User: The target is a bacterial transcriptional regulator of the MecI family.

Target sequence: MQLPKKEEQLMEFIWKQEKVFMKDLIESYPDPKPATTTIATLLKRLQDKDFVAYKVFGNSREYYPLVEKGDYFSKHVKGMIKNYFDNSPLQFASFFTTATNLTTAELEDLKKIVDQEIKRKEK

Starting minibinder: GFTRAELDRAVRAFVRFFLGDPVSAEDTRLGMALFLRIVERALRTGDYSNLGGMSREQLQTFAYLIRYYIEALDEEIARQRAARRAQ

Predicted complex (target, then binder):
């Protein structure tokens, strides 16, 4: 599912830096910085959701993402399209025809592209 | 606006993206830019009748997620360009 905003914000810092210690995360926030315990709670929630893991280096934890940023947003964009446009190839053609001011000829050309890609997938 | 060639590429990329076929980051970004333009036009005009019954709030959520996905794609494209230059 889509993360709560505070958890998504923390993931953005982790995705940008790829491998981070707590001090790096604190410094990623604008002033006033959140308390360390606040960030630790969010990290625990993300860990429980399998979004982050860590390695131990001495007395410190180095956090890294288990879910890539592109994969996260790709999944949610696909999920919304699926929820609202049916799993029908014809919905793709209708979607583009209602969203652009195309001539009949242009619409037929786009329908051919959609049909071509669907047929490729079916084989 | 989109050129005709860009529109054809965007539509193909979008369909492949939804079907789960491999699509380059550049083509995926183009498809997402087309999708974002469609959603933003609907929000601006207030005409949601042909967008699967989505509310204004749901369309705003679409636009938010698409914008962040485009950001992720731009970062990936930049990484790919840097890698090609290092070869």
């Amino acid at each position: 599912m889509q993360l709560p905003k505070k958890e998504e914000q923390l993931m953005e810092f982790i995705w940008k830096q790829e491998k981070v210690f707590m001090k790096d995360l604190i410094e990623s926030y604008p002033d006033p910085k959140p308390a360390t315990t606040t960030i630790a709670t969010l990290l625990k929630r993300l860990q429980d959701k399998d979004f982050v893991a860590y390695k131990v280096f001495g007395n410190s934890r180095e956090y890294y993402p288990l879910v890539e940023k592109g994969d996260y947003f790709s999944k949610h964009v696909k999920g919304m399209i699926k929820n609202y446009f049916d799993n029908s190839p014809l919905q793709f053609a209708s979607f583009f025809t209602t969203a652009t001011n195309l001539t009949t000829a242009e619409l037929e050309d786009l329908k051919k592209i959609v049909d071509q890609e669907i047929k490729r997938k079916e084989k | 606006g989109f050129t005709r060639a860009e529109l054809d590429r965007a539509v193909r990329a979008f369909v492949r993206f939804f079907l789960g076929d491999p699509v380059s980051a550049e083509d995926t970004r183009l498809g997402m830019a087309l999708f974002l333009r469609i959603v933003e036009r609907a929000l601006r005009t207030g005409d949601y009748s042909n967008l699967g019954g989505m509310s204004r709030e749901q369309l705003q959520t679409f636009a938010y997620l698409i914008r962040y996905y485009i950001e992720a794609l731009d970062e990936e494209i930049a990484r790919q360009r840097a890698a090609r230059r290092a070869q």

Expert: None of these binders has been made or tested; all structures and binding effects are predictions.

User: The first step puts methionine in place of Leu7 and alanine in place of Tyr69. The leucine touches target Leu102 and Leu110, the tyrosine Gly70, Phe73, Ser74 and Val77. What happens?

Expert: Computed binding goes down sharply, and no reliable complex emerges. Losing the ring's broad contact is a plausible cause, though the two mutations are not separated.

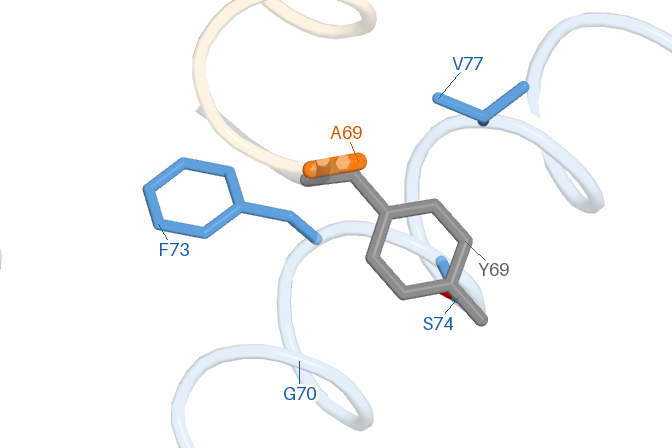
Alanine in place of Tyr69 near target Phe73 and Val77, with the old side chain gray, the new orange and the target's residues blue. The close-ups each come from a single predicted structure, whose polar contacts are dashed; a bond that most other predictions lack is treated as absent in the text.

User: What about arginine in place of Asp8, which touches target Ile113, and aspartate in place of Phe35, which meets target Val77, Ile81 and Phe95?

Expert: The pair is predicted to strengthen binding and becomes the baseline. Arg8 keeps Ile113 and takes over a salt bridge to target Asp109 from binder Arg4, while Asp35 retains only Phe95. The new charge pairing may outweigh the lost packing, but neither mutation can be credited alone.

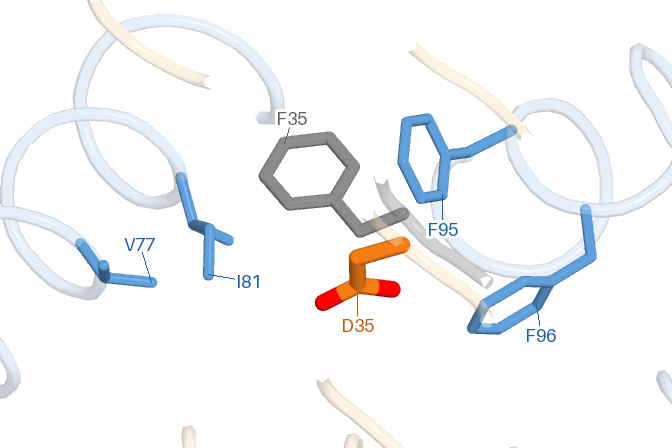
Aspartate in place of Phe35, near target Val77, Ile81 and Phe95.

User: And glutamate in place of Ala72, which rests against target Lys69 from helix 3?

Expert: Computed binding drops steeply, leaving no dependable placement. Although the charges look complementary, the longer side chain may not fit.

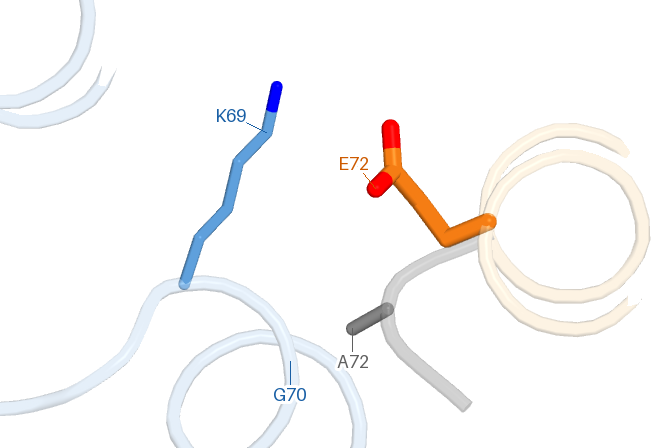
Glutamate in place of Ala72, beside target Lys69 and Gly70.

User: In helix 1, Phe14 nestles against target Ile81, Phe92 and Phe96. How does tryptophan in its place fare?

Expert: It is predicted to weaken binding greatly. Tryptophan touches the same residues, but binder Phe17 loses target Ser74 and Val77, suggesting that the larger ring displaces its neighbors.

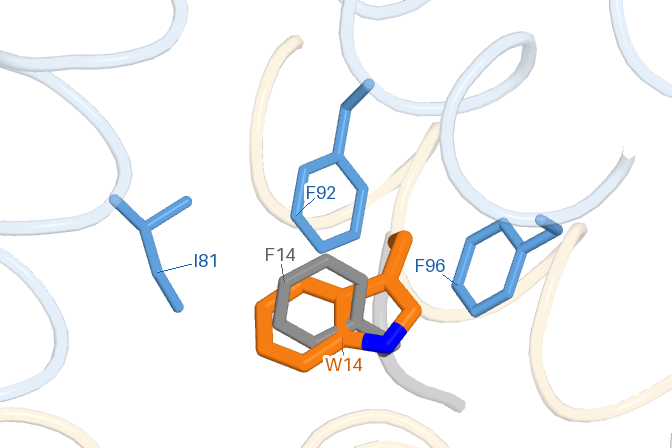
Tryptophan in place of Phe14, among target Ile81, Phe92 and Phe96.

User: Next is serine in place of Met54, a loop residue lying against target Met80 and Tyr84.

Expert: Computed binding goes far down, with no trustworthy bound structure. Serine is probably too short and polar to cover this hydrophobic patch.

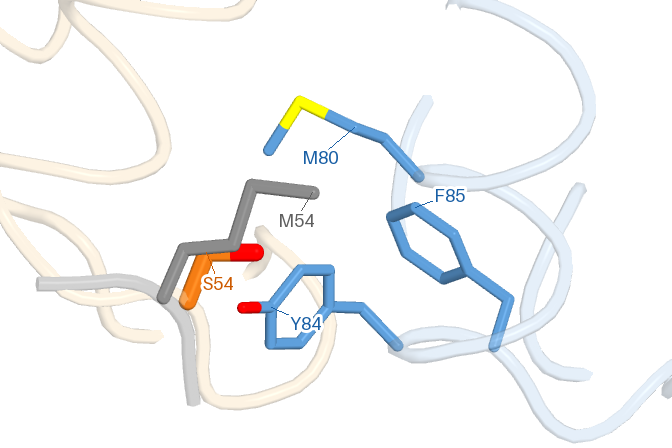
Serine in place of Met54, overlaid on the baseline near target Met80, Tyr84 and Phe85.

User: What about phenylalanine in place of Ile38, which contacts target Phe95, Phe96, Thr98 and Ala99 from helix 2?

Expert: Predicted binding holds about level, so the baseline stays. The ring trades Thr98 for target Thr100 and keeps the rest, so there seems to be room here.

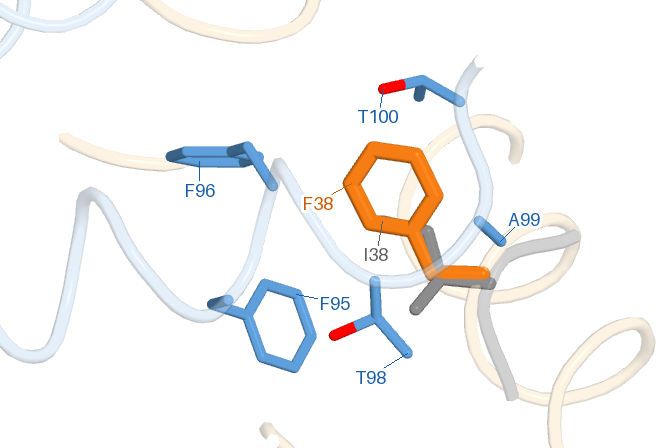
Phenylalanine in place of Ile38, near target Phe95, Phe96 and Thr100.

User: In the loops, take glutamate in place of Asp21 and methionine in place of Leu51. The aspartate pairs with target Arg120 and Lys121 near Glu117; the leucine touches target Phe95.

Expert: Computed binding hardly moves, and neither is kept. The salt bridges and the Phe95 contact survive, as might be expected from such similar side chains.

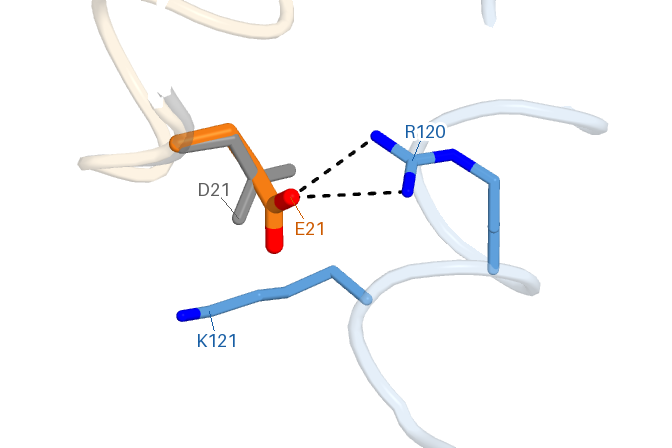
Glutamate in place of Asp21, beside target Arg120 and Lys121.

User: And isoleucine in place of Leu7, which now touches target Leu110?

Expert: There is essentially no predicted change, and leucine stays. Isoleucine reaches Leu110 too, apparently offering an equivalent hydrophobic surface.

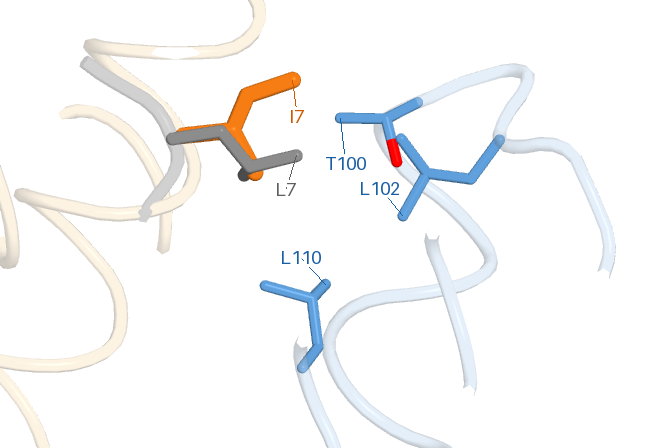
Isoleucine in place of Leu7, near target Leu102 and Leu110.

User: Binder Arg16 forms a salt bridge with target Glu117 but lies near target Arg120. What does lysine in its place do?

Expert: Computed binding is about the same, so arginine remains. Lysine still touches Glu117 but loses both the bridge and the repulsion, which may cancel out.

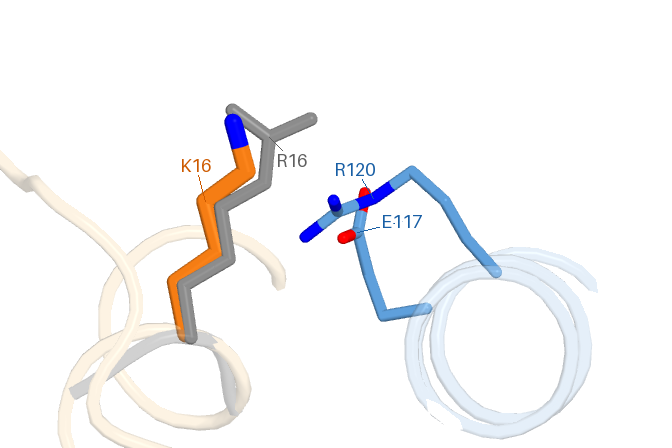
Lysine in place of Arg16, beside target Glu117 and Arg120.

User: How about lysine in place of Tyr68, which leans on target Glu12 and Phe73 from helix 3?

Expert: Computed binding goes up, making this the baseline. Lys68 keeps the Phe73 contact and forms a salt bridge with Glu12, which likely outweighs repulsion from nearby target Lys69.

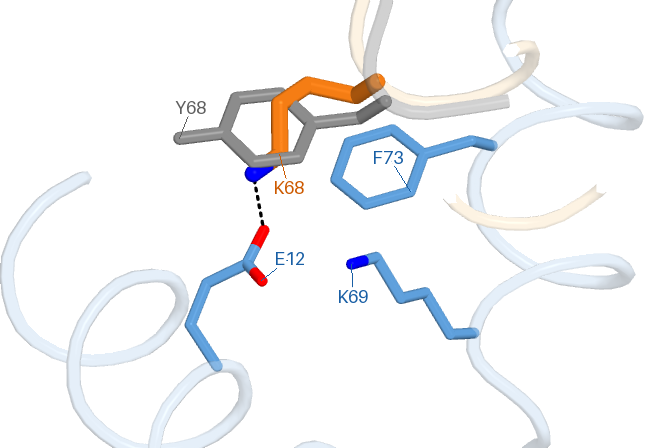
Lysine in place of Tyr68, among target Glu12, Lys69 and Phe73.

User: This step puts aspartate in place of Phe17 and tyrosine in place of Phe62. The former touches target Ser74, Val77 and Lys78, the latter target Met80, Ile81 and Phe95.

Expert: Together they are predicted to weaken binding and are dropped. Asp17 makes only a salt bridge to Lys78, and Tyr62 exchanges Phe95 for Val77. Lost aromatic packing or a hydroxyl in greasy surroundings could be responsible.

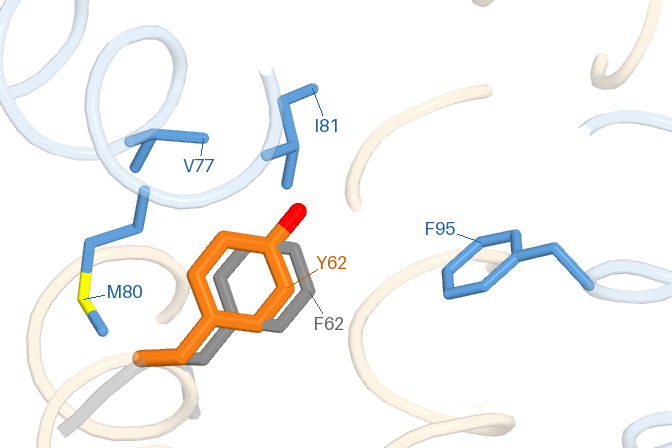
Tyrosine in place of Phe62, near target Val77, Met80, Ile81 and Phe95.

User: What about glutamate in place of Arg16 and serine in place of Asp21, the partners of target Glu117 and Lys121 respectively?

Expert: Computed binding falls a long way. Glu16 sets its negative charge beside Glu117, and Ser21 finds no lasting contact. The loss of complementary charges probably explains it, though each mutation's share is unknown.

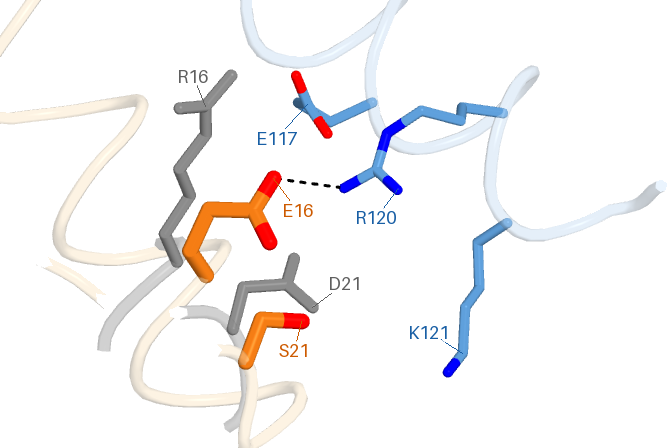
Glutamate in place of Arg16 and serine in place of Asp21, near target Glu117, Arg120 and Lys121.

User: And alanine in place of Asp35, which touches target Phe95?

Expert: Predicted binding is practically unchanged, and aspartate stays. Alanine also touches Phe95, which suggests that the negative charge contributes little here.

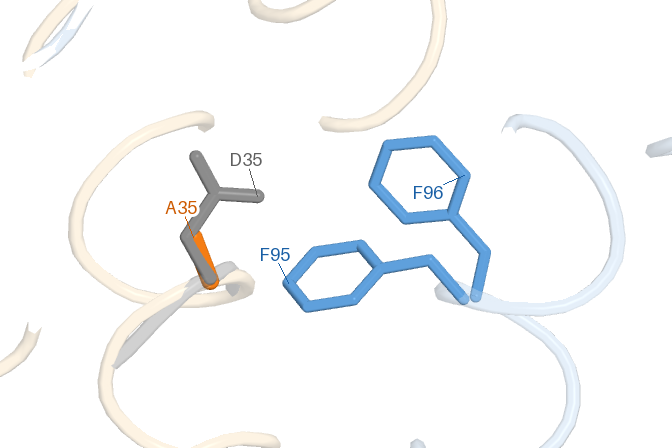
Alanine in place of Asp35, beside target Phe95 and Phe96.

User: Next comes phenylalanine in place of both Leu7 and Leu51, which contact target Leu110 and Phe95 respectively.

Expert: Computed binding stays roughly level, and neither is adopted. Phe7 switches to target Leu102, while Phe51 remains on Phe95. Both sites appear to accept larger hydrophobic groups.

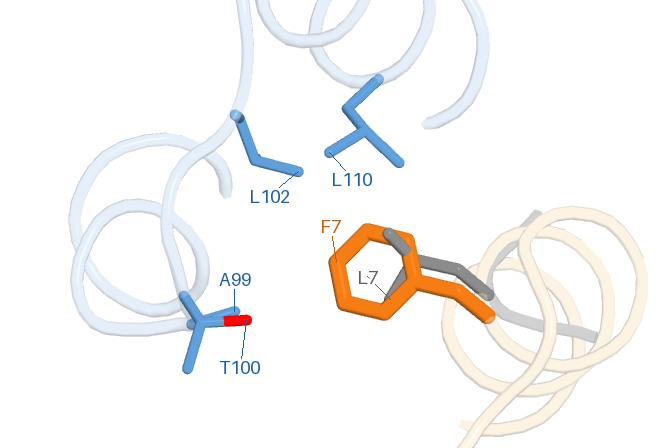
Phenylalanine in place of Leu7, near target Leu102 and Leu110.

User: What does glycine do in place of Tyr69, which now covers target Gly70, Phe73 and Ser74?

Expert: It is predicted to weaken binding, so tyrosine stays. Glycine only grazes Phe73; the cost probably comes from lost packing and perhaps a less stable helix.

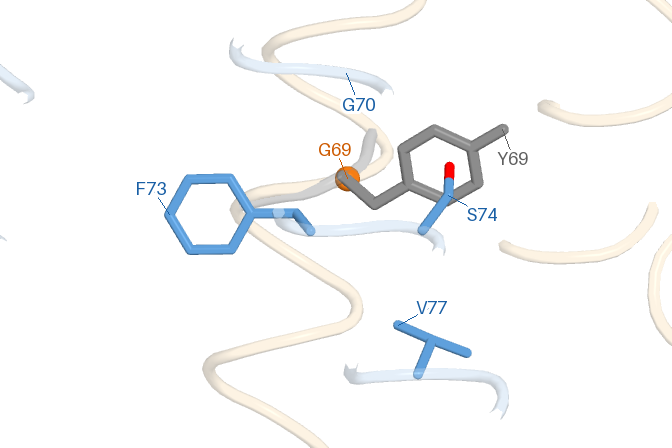
Glycine in place of Tyr69, near target Gly70, Phe73 and Ser74.

User: Consider alanine in place of Phe18 and glutamine in place of Arg41. The ring touches target Ile81, Lys82, Asn87 and Phe92; the arginine hydrogen-bonds to the backbone of target Thr98.

Expert: Computed binding barely changes, and the baseline stands. Ala18 keeps only Phe92, and Gln41 hydrogen-bonds to target Thr100. Nearby binder residues pick up contacts, but these do not clearly explain why the ring can be spared.

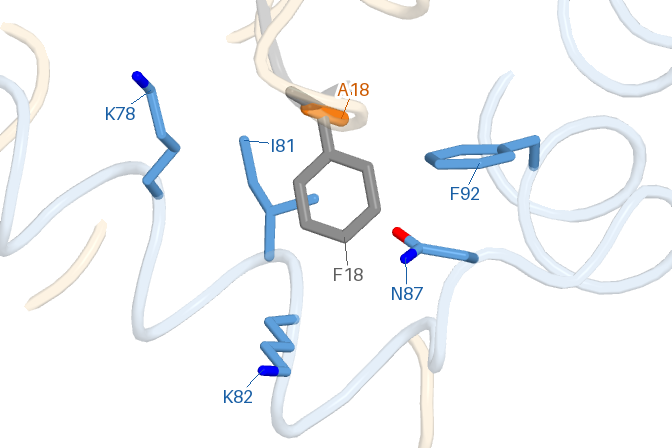
Alanine in place of Phe18, near target Ile81, Lys82, Asn87 and Phe92.

User: How about aspartate in place of Gly20 and histidine in place of Lys68? The loop glycine brushes target Lys78 and Lys121, while the lysine engages target Glu12 and Phe73.

Expert: Computed binding goes down heavily. The binder shifts, Asp20 just skims Lys121, and His68 has no stable partner. Losing the salt bridge or the glycine's flexibility could each contribute.

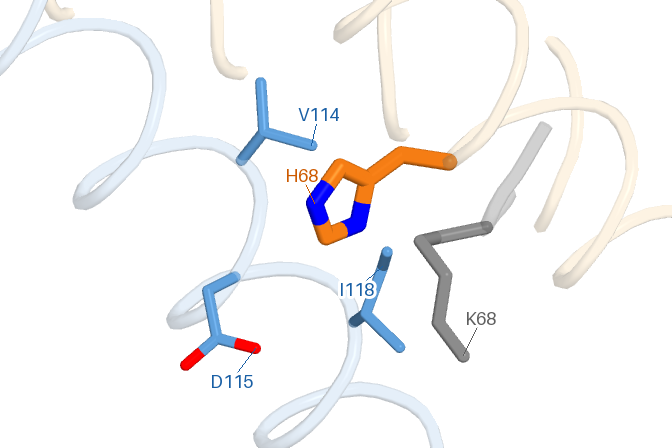
Histidine in place of Lys68, with the baseline overlaid on the variant, near target Val114, Asp115 and Ile118.

User: And lysine in place of Leu34, which sits against target Phe96 from helix 2?

Expert: It is predicted to weaken binding severely. The binder changes position and Lys34 holds no steady contact, probably because a charge suits this hydrophobic surface poorly.

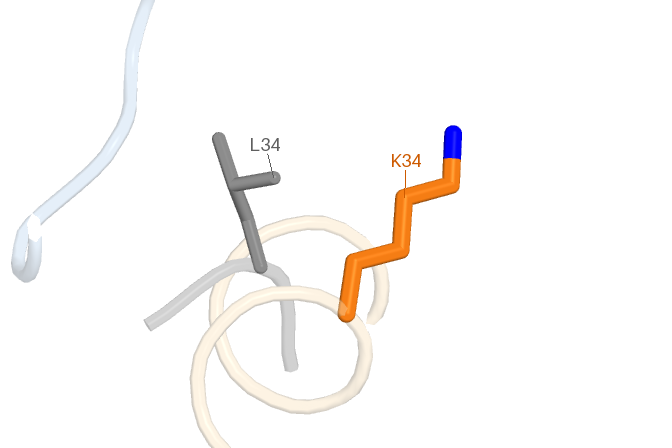
Lysine in place of Leu34, with the baseline overlaid on the variant and no target residue near enough to draw.

User: Which design is best overall?

Expert: The one carrying Arg8, Asp35 and Lys68. Its computed binding is far above that of the start, and its interface is confidently predicted.

Its sequence: GFTRAELRRAVRAFVRFFLGDPVSAEDTRLGMALDLRIVERALRTGDYSNLGGMSREQLQTFAYLIRKYIEALDEEIARQRAARRAQ

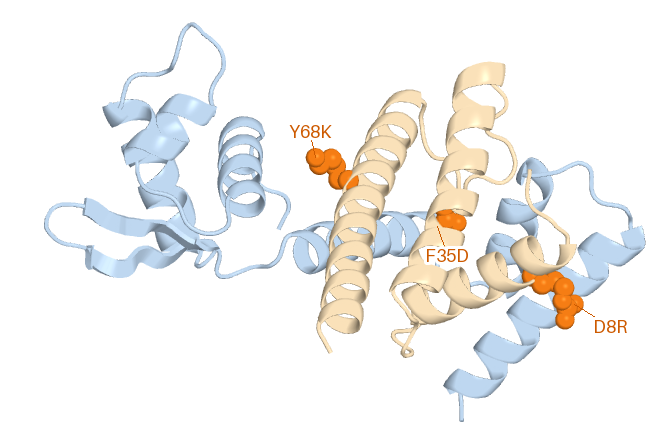
The final complex, with the target pale blue, the binder pale orange and the mutated side chains as orange spheres.

User: What does this target want from a binder?

Expert: The predictions favor a hydrophobic center flanked by matched charges. In the center, binder Phe14, Leu34 and Ile38 cover the aromatic patch around target Phe96, Met54 covers target Met80 and Tyr84, and Tyr69 lies against target Phe73, probably helped by binder Phe17 and Phe62. On the flanks, they favor positive side chains at binder positions 68, 16 and possibly 8, facing target Glu12, Glu117 and Asp109, and perhaps an acid at 21 facing target Lys121.

Binder positions 7, 38 and 51 tolerate other hydrophobic residues, and 35 needs no ring. The predictions argue against extra bulk at 14, lysine at 34, a small polar residue at 54, removing the ring at 69, and glutamate at 72.